An exposed phenylalanine on a helix of the target, a tetratricopeptide repeat protein, marked the site addressed here by a 71-residue minibinder. Every structure and every effect on binding described below was predicted by computation, not measured.

Target sequence: MKKILILTAFALGSLAAAQDTTTTTTSTDTTAAPAMMGPESMTPEENFAKAQEYATQADVAYPVPFYDRTLWKSAVDSAYYASAGATDNRDYMAYLGQLYTKTQWWINAFNVWSKMDDLTDAEKDWASLSAAKLAYIALNRGDTETARAYVNKGMEWKSTPSLAAISARLQ

Starting binder sequence: MTLEDLIEAFKEYFENPEEREESELVKYYKEFKKEQDSDLTDEEIMELFMAMDFDDLEELFEQLKEYVESR

Computed backbone of the complex, before any changes:
Amino acid sequence: MKKILILTAFALGSLAAAQDTTTTTTSTDTTAAPAMMGPESMTPEENFAKAQEYATQADVAYPVPFYDRTLWKSAVDSAYYASAGATDNRDYMAYLGQLYTKTQWWINAFNVWSKMDDLTDAEKDWASLSAAKLAYIALNRGDTETARAYVNKGMEWKSTPSLAAISARLQ
Amino acid sequence: MTLEDLIEAFKEYFENPEEREESELVKYYKEFKKEQDSDLTDEEIMELFMAMDFDDLEELFEQLKEYVESR
């Protein structure tokens, strides 16, 4: 139960980039070569590298994420723009899902995992965790219909003790 | 259990967000909750834990830190 493969998966040699300095960016606004501005003006490869840098800095400086939400939000923002700029890159999307899970942005985590096919066993654990968390949050609010929907989706990925317990309770 | 053990348990939970009862954080939480109310079942404790959002977990960390330091 060591910390894990998340970081190993991140260190993909496939990051050898196809990016040149295009730079381009959001929709209609074209910005030149990648500058060290915000993530919306950087290439997907640059954003992915920055996300890993921010996450490493946050992890070393603040072992519990809620001590420095700014660094973790920067990591998530960079990971988001990497994935948004390279929508066919599964590794960027999986990394974004992992960061949403780690920062406990459960709705965003659930939505990312829901868009992906053929999740690995570790990704199924994270996806089912996001579903279980959202289901318990819905139960705490008295919203059993929403809780049931999250449980049903989580069970499709991987049955877990928490999902099974909620499913039995809601029967 | 030391404060360092508690910090590592939270770090491991955030890095490997497993929901299983085997995580060190869940084990510490169960111990803490059963001391407060020995009638809680493991299922009830897990339900309380899983319903926590990020702010609740930050508050839990402070509660567990105080608990560990008072023993």

That phenylalanine, target Phe66, was surrounded by binder Phe10 and Phe14 from helix 1 and Phe54, Glu58 and Phe61 from helix 4. Binder helix 3 lay against target Tyr136, and acidic binder residues paired with target Arg69 and Arg169. Each trial mutated the current lead, initially this starting binder.

Trial 1 put lysine in place of Arg20, alanine in place of Glu43, asparagine in place of Glu47 and tyrosine in place of Phe49. Computed binding went down. The variant could not be placed reliably, so its contacts were unknown. Neutral asparagine could not preserve Glu47's salt bridge to target Arg169, one possible cause.

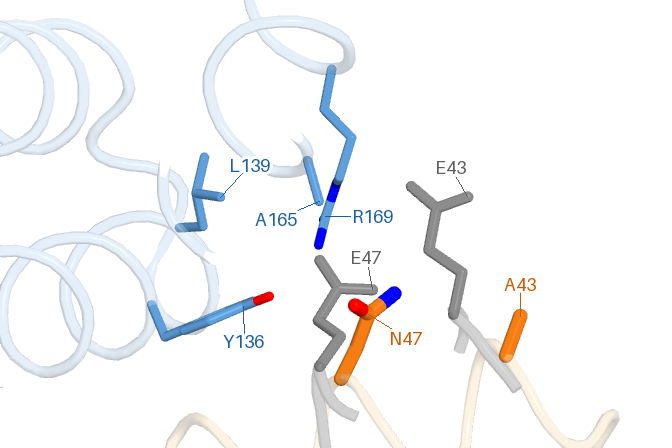
Asparagine in place of Glu47 and alanine in place of Glu43 near target Tyr136 and Arg169, with old side chains gray, new ones orange and target residues blue. Only one of the repeated predictions is pictured each time, with dashes for its possible hydrogen bonds; the text goes by what most predictions agree on, which may be fewer bonds.

Trial 2, with asparagine in place of Glu15 and tyrosine in place of Arg20, was predicted to be highly advantageous. On helix 1, Glu15 had paired with target Lys102 but sat near the like charge of target Asp59; asparagine hydrogen-bonded to the lysine instead. In the following loop, Arg20 had paired with target Asp125 while close to target Lys158; tyrosine rested on target Leu129 and hydrogen-bonded to target Ser162. Both mutations plausibly relieved repulsion, though their contributions were not separated. This variant became the current lead.

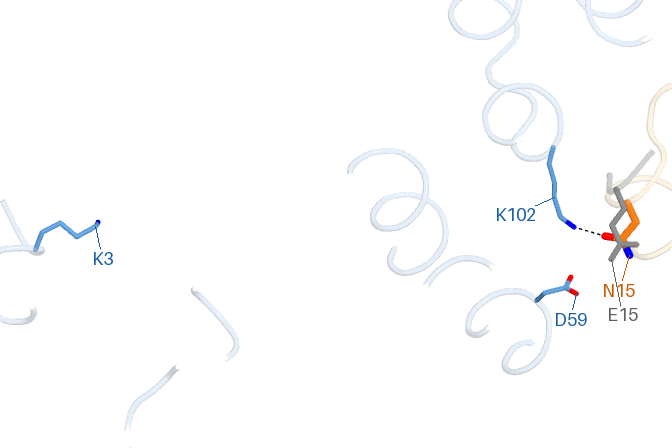
Asparagine in place of Glu15, beside target Asp59 and Lys102.

Trial 3 introduced tyrosine in place of both Phe10 and Glu21, and computed binding fell. Tyr10 kept the contact with target Phe66 and added Val64. Glu21 had only grazed target Pro161 and Ser162, whereas Tyr21 lay against the proline and hydrogen-bonded to the serine. These added contacts did not explain the decline.

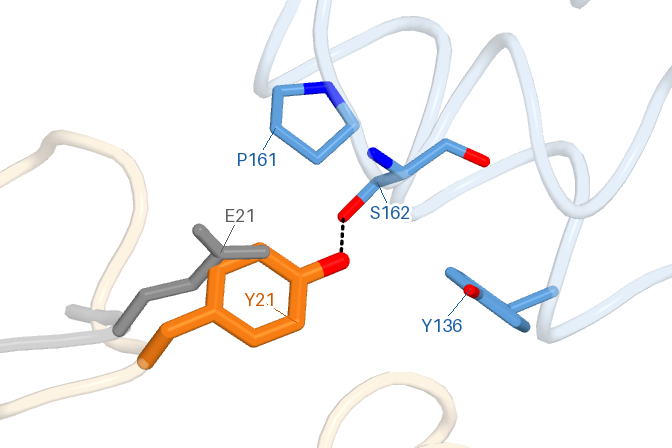
Tyrosine in place of Glu21, with target Tyr136, Pro161 and Ser162.

Trial 4 combined aspartate in place of Glu47, leucine in place of Ala51 and tyrosine in place of Leu57. The set was predicted to be severely damaging, and no dependable complex emerged. The shorter aspartate may have reached target Arg169 poorly, or tyrosine's hydroxyl may not have suited Leu57's position against target Phe66 and Gln104.

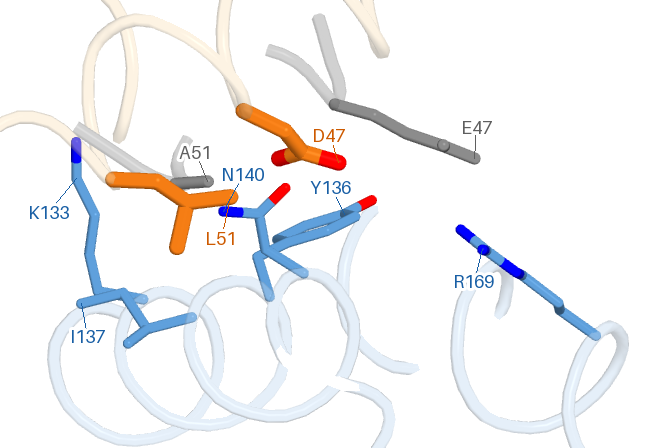
Leucine in place of Ala51 and aspartate in place of Glu47, overlaid on the earlier pose near target Tyr136, Asn140 and Arg169.

In trial 5, with arginine in place of Ile7, valine in place of Phe14, aspartate in place of Glu18 and methionine in place of Phe54, computed binding went down sharply. Position 7 lost its contact with target Pro65, and position 18 its hydrogen bond to target Trp126. Val14 met target Pro65 and Lys102 rather than Phe66 and Gln104, while Met54 kept target Phe66 but left Arg69. Removing two rings probably weakened the aromatic cluster.

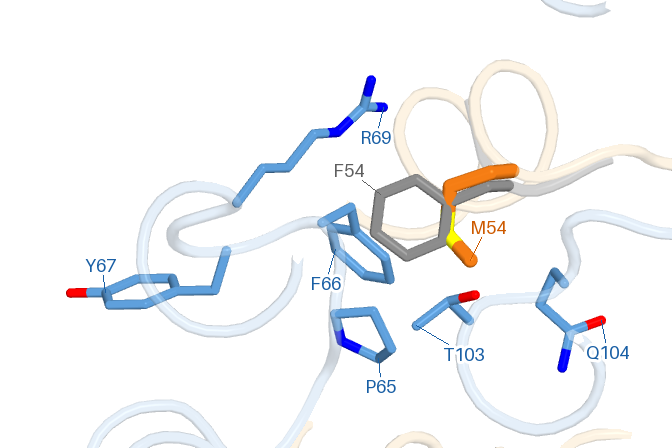
Methionine in place of Phe54, among target Phe66, Arg69, Thr103 and Gln104.

Trial 6 tested lysine in place of Pro17, glycine in place of Met52 and tyrosine in place of Phe61, together predicted to be very damaging. The binder's placement became uncertain. Pro17 had rested on target Leu129, and Phe61 on target Pro65 and Phe66; looser loops or a hydroxyl on that nonpolar patch could have been responsible.

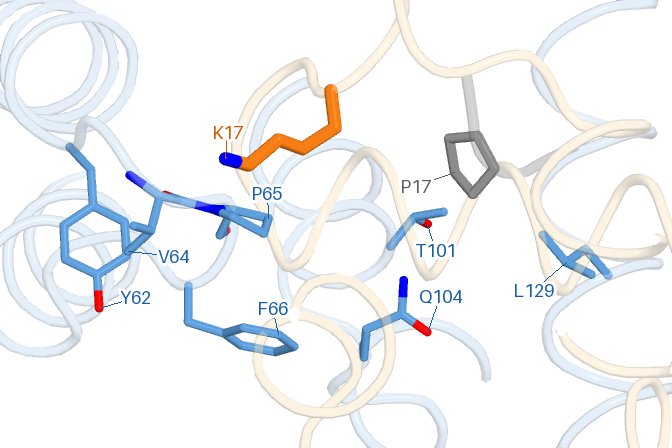
Lysine in place of Pro17, superposed on the earlier pose with target Thr101, Gln104 and Leu129.

Trial 7 placed aspartate in place of Glu21, leucine in place of Phe49, tyrosine in place of Phe54 and methionine in place of Glu58. Computed binding dropped steeply, and no trustworthy arrangement was found. Phe54 and Glu58 had both contacted target Phe66 and Arg69, and losing the glutamate's salt bridge may have contributed.

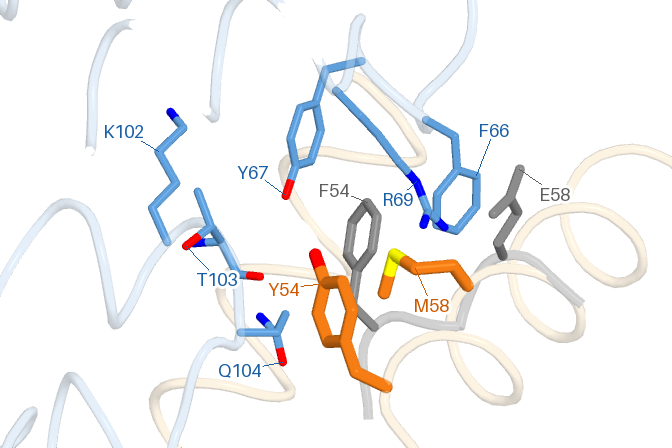
Tyrosine in place of Phe54 and methionine in place of Glu58, overlaid on the earlier pose beside target Phe66 and Arg69.

Trial 8 brought glycine in place of Phe14, arginine in place of Glu18, histidine in place of Glu47 and glutamate in place of Asp55. It was predicted to be strongly damaging. New contacts could not be assigned, but glycine removed a ring that had touched target Phe66, and histidine offered no negative charge to target Arg169.

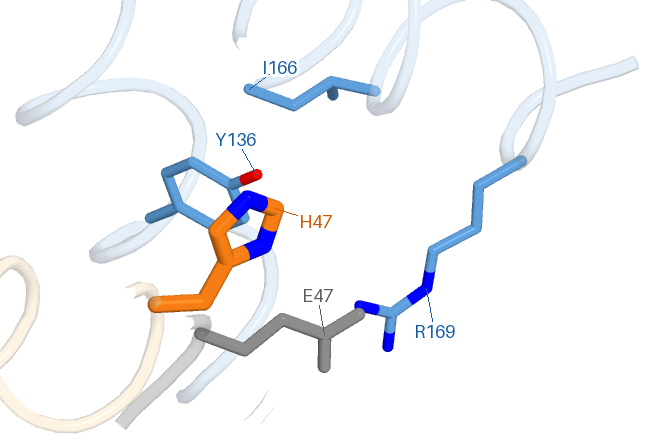
Histidine in place of Glu47, set on the earlier pose near target Tyr136, Ile166 and Arg169.

With tyrosine in place of Leu57 and proline in place of Glu58, trial 9 sent computed binding far down. Both original residues had touched target Phe66, and the variant's position was unresolved. Proline could not pair with target Arg69 and, lacking a backbone amide hydrogen, may have distorted binder helix 4.

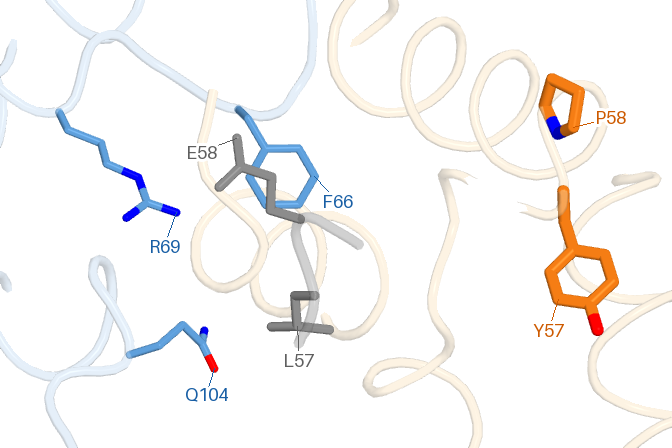
Tyrosine in place of Leu57 and proline in place of Glu58, laid over the earlier pose with target Phe66, Arg69 and Gln104.

Trial 10 used methionine in place of Phe14, glutamine in place of Glu21 and aspartate in place of Glu58, a combination predicted to be damaging. Position 21 stayed peripheral, and Asp58 retained the salt bridge to target Arg69. However, binder residues 14, 54 and 58 all lost contact with target Phe66, suggesting that charge pairing could not make up for uncovering that ring.

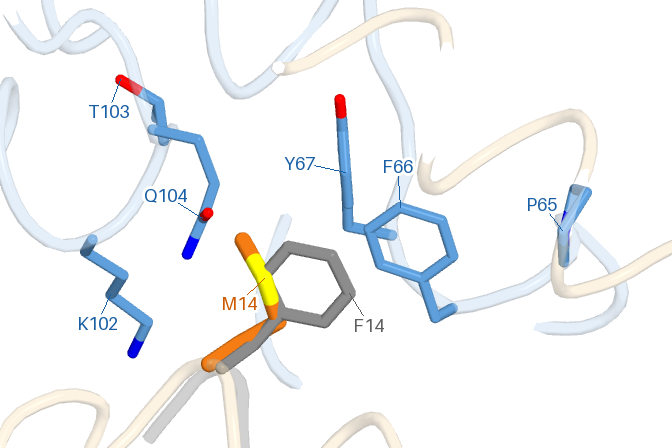
Methionine in place of Phe14, near target Phe66, Lys102 and Gln104.

Trial 11 put valine in place of both Ile7 and Ala51, methionine in place of Phe49 and glutamine in place of Leu57. Computed binding went down greatly, without a credible model of the complex. Polar glutamine may have suited target Phe66 less than leucine had, and the branched valines may have destabilized their helices.

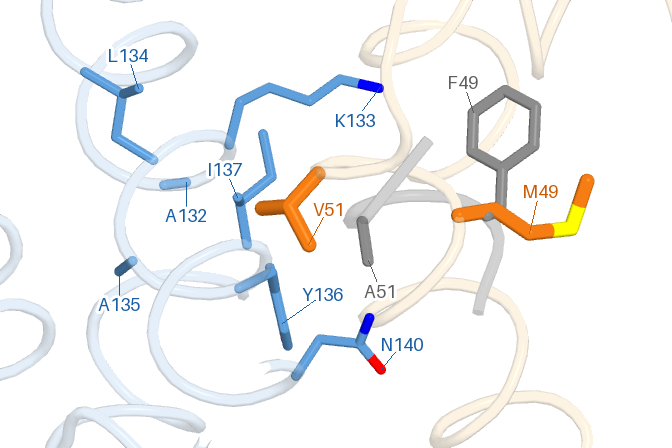
Valine in place of Ala51 and methionine in place of Phe49, superposed on the earlier pose by target Lys133, Tyr136 and Asn140.

In trial 12, asparagine in place of Phe14, leucine in place of Glu18, lysine in place of Glu21 and methionine in place of Glu58 were predicted to be highly damaging. Asn14 hydrogen-bonded to target Gln104 but gave up Phe66. Met58 kept that ring but lost the bridge to target Arg69, and binder Tyr13 lost its hydrogen bond to target Lys133. Leu18's new contact with target Leu129 apparently did not compensate.

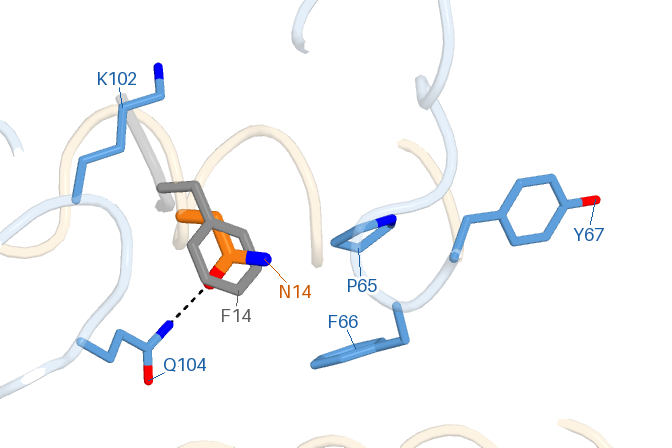
Asparagine in place of Phe14, with target Phe66, Lys102 and Gln104.

Trial 13 carried glutamine in place of Phe14, leucine in place of Phe49, tyrosine in place of Phe54 and asparagine in place of Glu58. Computed binding fell heavily. The docking was too uncertain to interpret, although three of the replaced residues had bordered target Phe66, making disruption there a plausible cause.

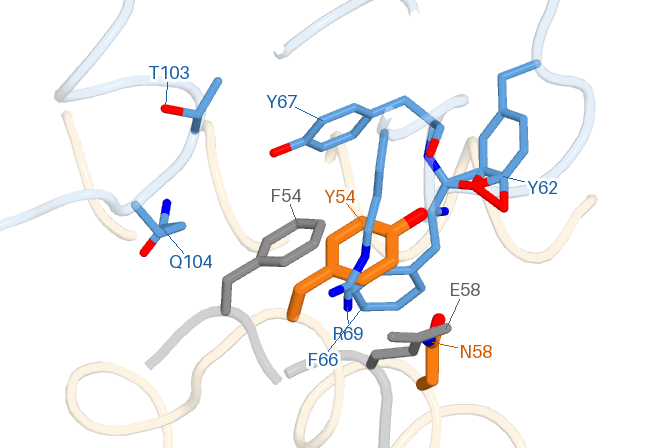
Tyrosine in place of Phe54 and asparagine in place of Glu58, overlaid on the earlier pose near target Phe66, Tyr67 and Arg69.

Trial 14 introduced asparagine in place of Glu24, isoleucine in place of Leu48, methionine in place of Ala51 and phenylalanine in place of Leu57. Computed binding went up. Ala51 had touched only target Asn140, whereas the longer, flexible methionine also reached Tyr136 and Ile137. Phe57 kept target Phe66 but left Gln104, and binder Glu62 gained a hydrogen bond to target Tyr67. Positions 24 and 48 made no lasting target contact, so added nonpolar packing was a likely, though unisolated, explanation. All four mutations entered the current lead.

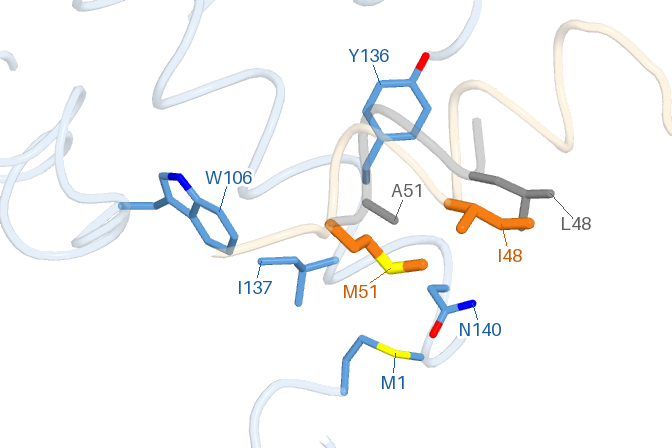
Methionine in place of Ala51 and isoleucine in place of Leu48, with target Tyr136, Ile137 and Asn140.

Trial 15, with glutamine in place of Glu12, proline in place of Ser38 and phenylalanine in place of Met46, was predicted to be advantageous. Met46 had merely brushed target Tyr136 and Ser162, while Phe46 settled against the tyrosine. Binder Phe14 also gained contact with target Lys102. The new ring contact may have helped, although positions 12 and 38, off the interface, could have acted indirectly. All three mutations were kept.

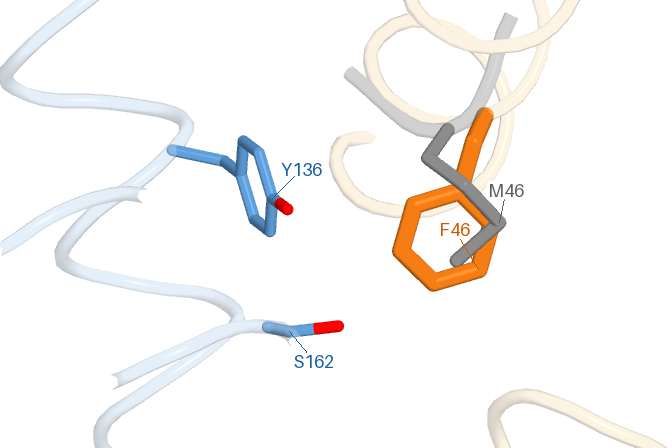
Phenylalanine in place of Met46, beside target Tyr136 and Ser162.

The best design overall combined the mutations of trials 2, 14 and 15. Its computed binding was far above that of the start, and its interface was predicted with confidence.

Final binder sequence: MTLEDLIEAFKQYFNNPEEYEESNLVKYYKEFKKEQDPDLTDEEIFEIFMMMDFDDFEELFEQLKEYVESR

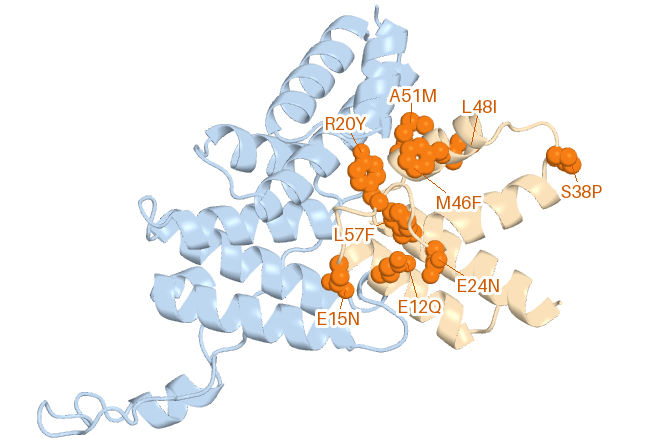
The whole final complex, with the target pale blue, the binder pale orange and side chains that differ from the start as orange spheres.

The predictions favored a binder that covered two aromatic patches. Around target Phe66, they favored phenylalanines at binder positions 10, 14, 54 and 61, with Phe57 nearby on target Gln104. Around target Tyr136, they favored large nonpolar side chains, supplied by binder Phe46, Met50 and Met51. Acidic residues suited the neighboring arginines: binder Glu47 for target Arg169, and binder Asp55 and Glu58 for target Arg69. Where the target presented mixed charges, neutral hydrogen-bonding residues, binder Asn15 and Tyr20, were preferred.

The predictions disfavored every variant that replaced binder Phe14, Glu47 or Glu58, or that put tyrosine at binder position 10, 54, 57 or 61. Because each trial changed several residues, these were recurring patterns rather than isolated effects.